# Nanobody design review: an Archangiaceae Fe2OG dioxygenase domain-containing protein

Target, an Fe2OG dioxygenase domain-containing protein from Archangiaceae: MAVSPRATVAERSWESLRPGTSDFLSVLDAHLGVRIPGFLPPSECAALARRVYAGRPFWISDFGGVQFTLGRAWYTHLEQDREDEYFANARTSDAVVERMLPGLQSRLCEAISTLVGAPAVKREGWCGPGVHIFPAGEWLSHNGGDVHFDNEGLSDEQCARRSRALTLVLMLQPPESGGALRLWDVTFAGTDDVSERELQSPRAEVDYQVGELLVLDSYRLHQIQPFTGTRDRISATAHAAWDESGSCWEVWF

Starting nanobody, numbered sequentially rather than by an antibody scheme: EVQLVESGGGLVRAGGSLRLSCAASLRKFEFLLHSMGWFRQDPGKEREFVAAISGKGRIKSYPDSVKGRFTISKDNARNAVYLQMNNLKPEDTAVYYCAVAPSFGRGAEDYDYWGQGTQVTVSS

Folding the sequences together gives this model.
């Protein structure tokens, strides 16, 4: 019986993902997500995490202080009715991220470009990639994140056309225990409604390690799991989608 | 302690519609993080799952018995959750309860706080 093994997460080394020889999007289509361990050395991640903390005066507080970002994330602003603030502060957001984490945004855009085999550039007028800080011992560590898709940055036309979209997460500082990403064999099909059958669909959990990239289809149903210990969960995130008119991938936070 | 107050129940003929509302005493930002659900109960039976909505409101879930007829929604500005019930049938007659949980769930055991209930009666 030829049943698709989509209930699995693939693992690929960064070195194997060369421009012009990679079929990464085909691997992503065949799996719930792709882990790329060893993208950055642990010592470099530790240095970046220290700079994230040094940037604490610039952290954006979300949902009454239960989570933070360095740079401005689209989904948090959308969910808090702060869309105007997101766009009005895009240049400032990018300047803060570049000051505190020099080269992070360009490195993530270059990584996406390598993976997809096409140019990847920051989306004009939007905030570029940034960092999520989920504090230990707070609401998110106890309860986990919401079950969701990452399609918030896609227009109705992009969703209707099913424009290619992905989410790239770089783990800078994992929690001491837990905090895996749960991924379902469910993708966005034009509605946020999810049936009982879909919630019972095959799933996997990914414990991504320091310096690891996790890449998923932005239409993939997923949820961050609870975590324990005293260490904050810190990750850099980039969302990307194919822009037909510009023949490139656009990247944002 | 979270207070939940349902409203909008009543008597309606089969084929009709009702809209239930539930106001939550959560702070605005806490409401965004909490999942909400609707359950219903006949006398002498356990509560039956009717609908759930995730904290951000993007994921909704229904049992087959109501899918396509009932729609759950959240209004984050008003700290309220709604249940739009269309094409009502006599078997939809029950007391409907609003409930809140820190994470998305479909079982009554997943929910920490419950409203007092509102009666919905569907006549033939």
């Amino acid at each position: 019986m030829a049943v698709s093994p989509r209930a699995t997460v693939a693992e690929r080394s960064w070195e194997s993902l060369r421009p012009g020889t990679s079929d990464f999007l085909s691997v992503l289509d065949a799996h719930l997500g792709v882990r790329i361990p060893g993208f950055l050395p642990p010592s470099e991640c530790a240095a970046l995490a220290r700079r994230v903390y040094a940037g604490r005066p610039f952290w954006i507080s979300d949902f009454g202080g239960v989570q933070f970002t360095l740079g401005r994330a689209w989904y948090t602003h959308l969910e808090q009715d702060r869309e105007d603030e997101y766009f009005a502060n895009a240049r400032t957001s990018d300047a803060v991220v570049e000051r505190m984490l020099p080269g992070l945004q360009s490195r993530l855009c270059e990584a996406i470009s390598t993976l997809v085999g096409a140019p990847a550039v920051k989306r004009e007028g939007w905030c570029g990639p940034g960092v999520h800080i989920f504090p230990a011992g707070e609401w998110l560590s106890h309860n986990g994140g919401d079950v969701h898709f990452d399609n918030e940055g896609l227009s109705d036309e992009q969703c209707a056309r099913r424009s290619r979209a992905l989410t790239l997460v770089l783990m800078l500082q994992p929690p001491e225990s837990g905090g895996a990403l749960r991924l379902w064999d469910v993708t966005f099909a034009g509605t946020d409604d999810v049936s009982e059958r879909e919630l019972q669909s095959p799933r996997a959990e990914v414990d991504y390690q320091v310096g690891e990239l996790l890449v998923l289809d932005s239409y993939r149903l997923h949820q961050i799991q609870p975590f324990t210990g005293t260490r904050d969960r810190i990750s850099a995130t980039a969302h990307a989608a194919w822009d037909e008119s510009g023949s490139c991938w656009e990247v944002w936070f | 302690e979270v207070q939940l107050v349902e409203s909008g129940g009543g008597l309606v003929r089969a084929g009709g519609s009702l809209r239930l509302s539930c106001a939550a005493s959560l702070r605005k930002f806490e409401f965004l993080l909490h999942s909400m659900g609707w359950f219903r109960q006949d006398p002498g039976k356990e509560r039956e799952f009717v609908a759930a909505i995730s904290g951000k409101g993007r994921i909704k879930s229904y049992p087959d018995s109501v899918k396509g007829r009932f729609t759950i929604s959240k209004d984050n500005a008003r700290n309220a959750v709604y249940l739009q019930m269309n094409n009502l049938k006599p078997e939809d007659t029950a007391v409907y309860y609003c409930a809140v949980a820190p994470s998305f769930g479909r079982g009554a055991e997943d929910y920490d706080y419950w409203g007092q209930g509102t009666q919905v009666t569907v006549s033939s």

All structures and binding changes below were predicted computationally, and none was confirmed by measurement.

## 1. Phe29→Asp/Ile59→Arg/Lys60→Arg

In the Phe29→Asp/Ile59→Arg/Lys60→Arg variant, the binder's predicted hold on the target was far weaker, and the starting design remained the incumbent.

Originally, Phe29 in CDR1 lay against the target's Phe63 and Gly64. In CDR2, Ile59 nestled among target residues Val147, His148, Phe149, Val194 and Leu221, while Lys60 touched the target's Asp193 and made a backbone hydrogen bond with Val194. The candidate could not be placed reliably, so its contacts were unknown. Charged arginine would plausibly suit the largely nonpolar site around position 59 poorly, but the substitutions were not separated.

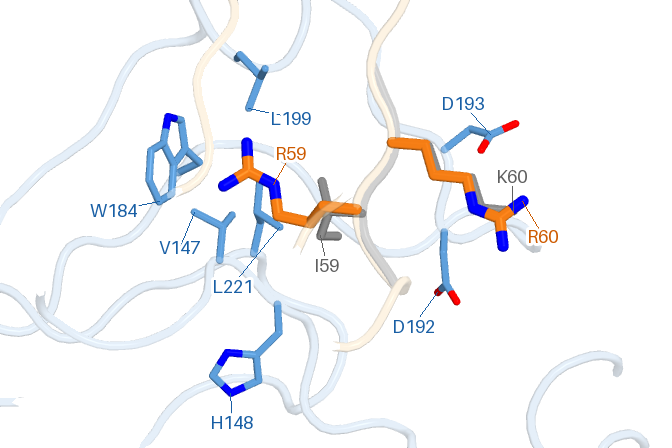
Ile59→Arg and Lys60→Arg laid onto the earlier design's pose near target Val147, His148, Asp193 and Leu221, with old side chains gray, new ones orange and target residues blue. Only one of the repeated predictions is pictured each time, with dashes for its possible hydrogen bonds; the text goes by what most predictions agree on, which may be fewer bonds.

## 2. Lys60→Asn

Lys60→Asn, when placed in the incumbent, shifted predicted binding sharply for the worse and was not kept.

No dependable model of the complex emerged. Asparagine could in principle preserve the backbone bond to the target's Val194, which suggested that the side chain mattered too. Lysine's length and positive charge may suit the target's acidic Asp192–Asp193 stretch.

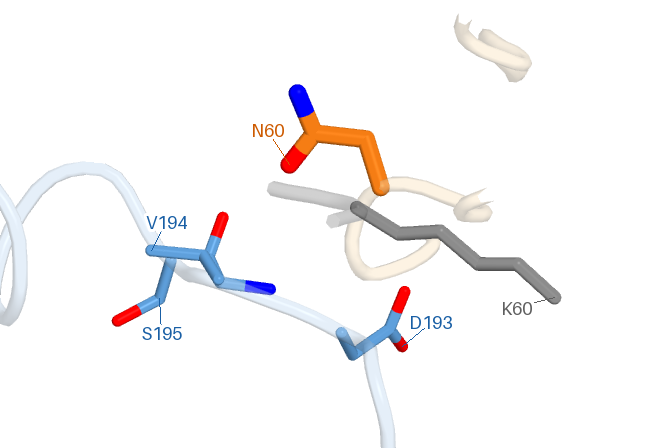
Lys60→Asn beside target Asp193, Val194 and Ser195.

## 3. Leu33→Val/Pro102→Gly/Phe104→Tyr

The Leu33→Val/Pro102→Gly/Phe104→Tyr variant probably bound less strongly, according to the prediction, and the incumbent stood.

Leu33 in CDR1 had rested against the target's Val66 and Trp139. In CDR3, Pro102 had met target Trp139 and Asn143, and Phe104 had met Leu199. The candidate's position on the target was uncertain. Valine shortens a nonpolar contact, glycine loosens a loop and tyrosine adds a polar hydroxyl, so any of them could have contributed.

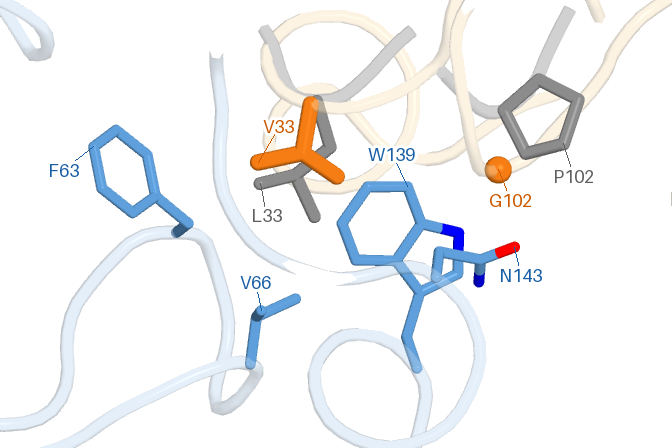
Leu33→Val and Pro102→Gly with target Phe63, Val66, Trp139 and Asn143.

## 4. Gly55→Tyr

Following Gly55→Tyr, the complex showed impaired predicted binding, and glycine was retained.

The backbone of Gly55 in CDR2 had been hydrogen-bonded to the target's Asp146. The tyrosine variant gave no trustworthy binding geometry. Glycine allows close approach and unusual backbone angles, and a large aromatic ring may have denied the loop one or both.

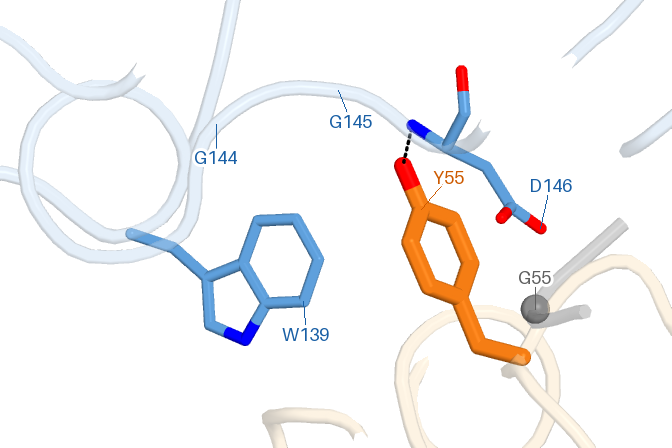
Gly55→Tyr near target Trp139, Gly144, Gly145 and Asp146.

## 5. Leu33→Ile/Ser54→Arg

The predicted verdict on Leu33→Ile/Ser54→Arg was a large setback, leaving the incumbent in place.

Ser54 in CDR2 had only grazed the target's Asp146 and Val147, and Leu33 had lain against target Val66 and Trp139. Again the complex could not be modelled with confidence. Arginine may have been too bulky despite the nearby negative charge, or isoleucine's branching near the backbone may have spoiled the fit at position 33.

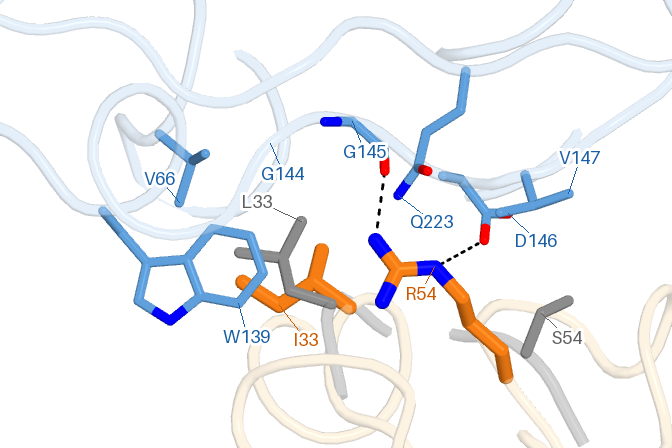
Leu33→Ile and Ser54→Arg with target Val66, Trp139, Asp146 and Val147.

## 6. Pro102→Lys/Arg106→Val

With Pro102→Lys/Arg106→Val, the binder's predicted hold on the target was stronger, and this candidate became the incumbent.

Lys102 kept proline's contact with the target's Asn143 but not with Trp139. Val106, also in CDR3, still touched the target's Glu196, though arginine's salt bridge to it was gone. Elsewhere, binder Asp64 gained a salt bridge with target Arg197, and binder Ser103 gained a hydrogen bond to target Gln223. The substituted residues' own contacts did not explain the gain, which may have come from the binder settling differently.

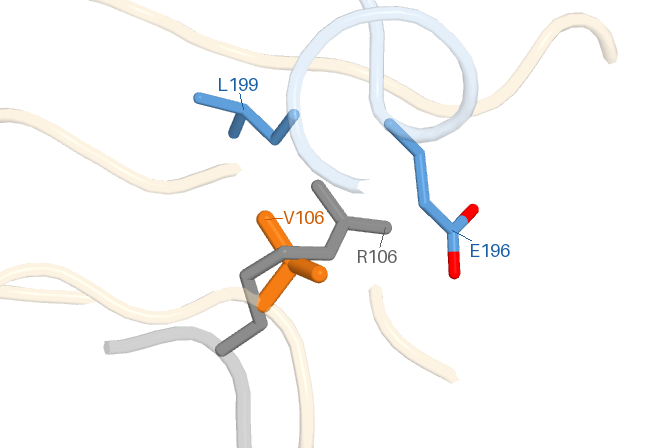
Arg106→Val beside target Glu196 and Leu199.

## 7. Phe29→Tyr/Lys60→Ser/Ser61→Asn

Placing Phe29→Tyr/Lys60→Ser/Ser61→Asn in the incumbent shifted predicted binding very unfavorably, and the substitutions were dropped.

In the incumbent, Lys60 paired backbone to backbone with the target's Asp192 and Val194, and its CDR2 neighbor Ser61 hydrogen-bonded to the target backbone at Val194 and Glu196. Phe29 still lay against target Phe63 and Gly64. No reliable arrangement was found for the candidate. Disturbing that close pairing was a plausible cause, consistent with Lys60→Asn, although Tyr29 could not be excluded.

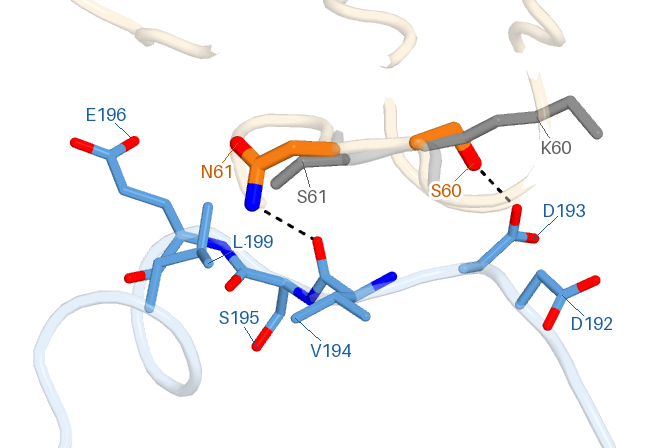
Ser61→Asn and Lys60→Ser along target Asp192, Asp193, Val194 and Glu196.

## 8. Arg58→Asp/Lys60→Phe

The Arg58→Asp/Lys60→Phe variant was predicted to bind less strongly and did not replace the incumbent.

Arg58 in CDR2 had formed a salt bridge with the target's Glu152, whereas Asp58 put a negative charge close to target Asp192. Phe60 preserved the backbone bonds to target Asp192 and Val194 and leaned against Asp192. New contacts, including a salt bridge from binder Lys67 to target Asp193, came alongside losses: binder Ile59 left target Val147 and Leu221, and binder Lys56 left Phe63. Charge repulsion and looser packing offered likely explanations, without isolating either substitution.

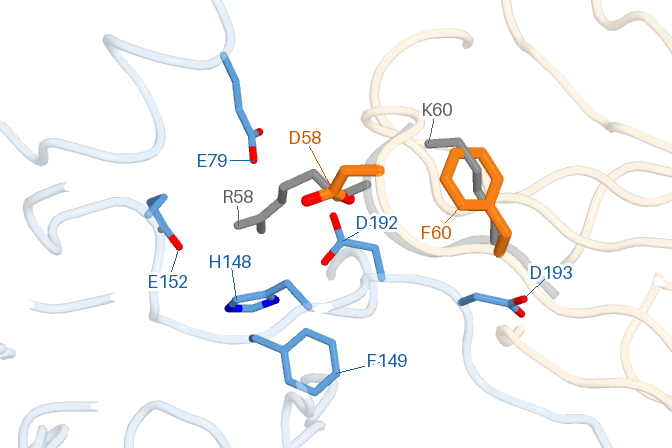
Lys60→Phe and Arg58→Asp near target Phe149, Glu152, Asp192 and Asp193.

## 9. His34→Leu/Ile59→Asn

After His34→Leu/Ile59→Asn, the complex showed severely impaired predicted binding, so the incumbent was unchanged.

His34 in CDR1 had touched the target's Trp139, and Ile59 had occupied the site lined by target Val147, Phe149, Val194 and Leu221. The candidate's contacts could not be established. As with arginine earlier, a polar side chain at position 59 may have been costly to bury, though losing the histidine ring could also have mattered.

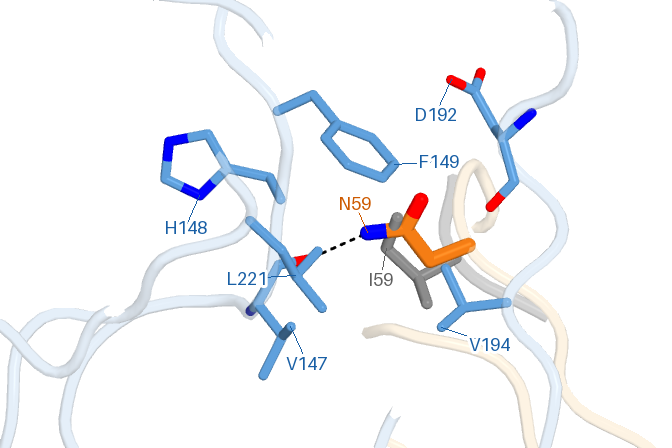
Ile59→Asn among target Val147, His148, Phe149, Val194 and Leu221.

## 10. Arg58→Gln

In summary, Arg58→Gln was a large predicted improvement, and it was carried forward in the new incumbent.

Glutamine gave up the salt bridge with the target's Glu152. Instead it hydrogen-bonded to target Asn151 and the backbone of Phe149, and rested against Asp192. Binder Lys56 lost its contact with target Phe63. As the only substitution, Gln58 earned the credit. Its neutral amide can both donate and accept hydrogen bonds, which apparently suited this loop better than arginine's charge, while avoiding the repulsion inferred for aspartate.

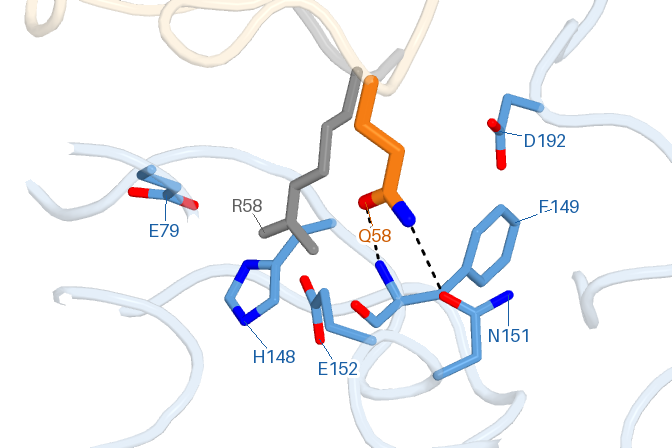
Arg58→Gln with target Phe149, Asn151, Glu152 and Asp192.

## 11. Phe29→Asp/Lys56→Ser/Ile59→Val

In the Phe29→Asp/Lys56→Ser/Ile59→Val variant, the binder's modelled hold on the target was stronger, making it the incumbent.

Asp29 kept phenylalanine's contacts with the target's Phe63 and Gly64. In CDR2, Ser56 surrendered lysine's salt bridges with target Glu79 and Glu152 and its contact with His148. It still touched Glu79, kept the backbone hydrogen bond to target Asp146 and added a side-chain bond to that residue. Val59 remained against target Val147, Phe149 and Val194 but no longer reached His148 or Leu221, and binder Gln58 lost contact with target Asp192.

Firmer anchoring at Asp146 may have helped, but credit could not be divided. The result also made Asp29 an unlikely sole cause of the first candidate's loss.

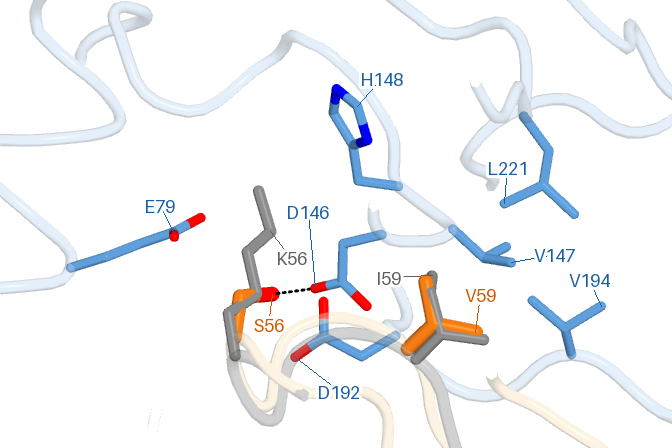
Ile59→Val and Lys56→Ser with target Glu79, Asp146, Val147 and Val194.

## 12. Lys102→Pro

Lys102→Pro, when placed in the incumbent, left predicted binding about where it was, and lysine stayed.

By this stage Lys102 touched both Trp139 and Asn143 of the target, and proline did the same. Binder Ser103 exchanged its hydrogen bond to target Gln223 for one to the backbone of Asn143. Lysine's charge therefore seemed unnecessary. This hinted that Val106 had driven the gain in candidate 6, although the surrounding sequence had since changed.

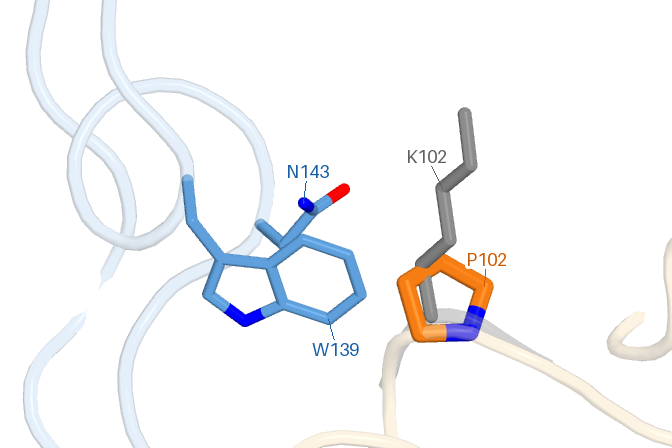
Lys102→Pro beside target Trp139 and Asn143.

## 13. Ser54→His

The Ser54→His variant probably bound less strongly, on the computed evidence, and was set aside.

Where serine had made only glancing contact, histidine pressed against the target's Asp146 and hydrogen-bonded to it. Other gains included a salt bridge from binder Lys28 to target Asp81. However, binder Gly55 lost its backbone bond to Asp146, and binder Ser103 lost its bond to target Gln223. The larger side chain seemed to have won its own interaction by displacing more useful ones.

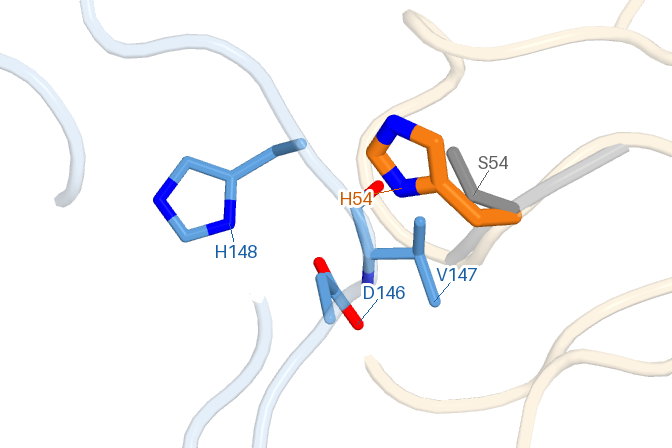
Ser54→His near target Asp146, Val147 and His148.

## 14. Leu33→Val/Ser54→Asp/Val59→Ile

Following Leu33→Val/Ser54→Asp/Val59→Ile, the complex showed impaired predicted binding, and the incumbent was retained.

Val33 kept leucine's contacts with the target's Phe63 and Trp139 but fell short of Val66. Ile59 regained target His148 and Leu221 while losing Val147. Asp54 placed a like charge beside the target's Asp146, and binder Gly55 and Ser56 each lost a hydrogen bond to that residue. Binder Ser103 again switched from target Gln223 to the Asn143 backbone. Disruption around Asp146 was a likely contributor, echoing Ser54→His, but was not isolated.

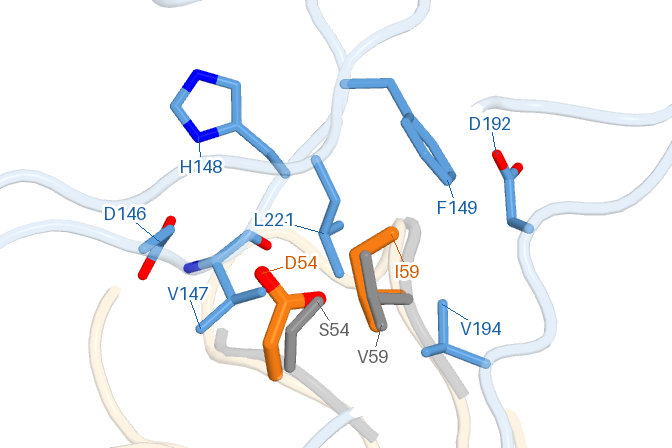
Val59→Ile and Ser54→Asp with target Asp146, Val147, Phe149 and Leu221.

## The final design

The best design overall was candidate 11, which had a confidently modelled interface and was predicted to bind far better than the start. It carried Phe29→Asp/Lys56→Ser/Arg58→Gln/Ile59→Val/Pro102→Lys/Arg106→Val.

Final sequence: EVQLVESGGGLVRAGGSLRLSCAASLRKDEFLLHSMGWFRQDPGKEREFVAAISGSGQVKSYPDSVKGRFTISKDNARNAVYLQMNNLKPEDTAVYYCAVAKSFGVGAEDYDYWGQGTQVTVSS

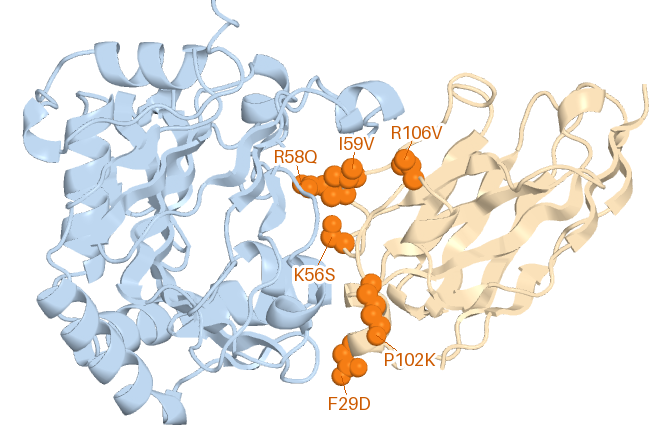
The whole final complex, with the target pale blue, the binder pale orange and side chains that differ from the start as orange spheres.

## What this target wants from a binder

The predictions favored an interface centered on CDR2. Small residues at binder positions 54–56 (Ser, Gly, Ser) supported hydrogen bonding to the target's Asp146. Gln58, the clearest single gain, bonded to target Asn151 and the Phe149 backbone. Position 59 suited a branched nonpolar side chain, valine or isoleucine, against target Val147, Phe149 and Val194. Binder Lys60 and Ser61 bonded to the target's Asp192–Val194 backbone, with Lys60 also forming a salt bridge to Asp192 in the final model.

On the flanks, the favored designs kept binder Leu33 and His34 against target Trp139, and Phe104 against Leu199, though none was tested alone. Position 29 accepted aspartate or phenylalanine, position 102 accepted lysine or proline, and valine served at 106.

The predictions disfavored bulk at binder positions 54 and 55, and every candidate that replaced Lys60. With less certainty, they also disfavored polar residues at 59 and acidic ones at 54 or 58, where they faced target aspartates. Although this target surface was acidic, each predicted improvement gave up a salt bridge at a substituted position, suggesting that close fit and well-placed neutral hydrogen bonds counted for more than positive charge alone.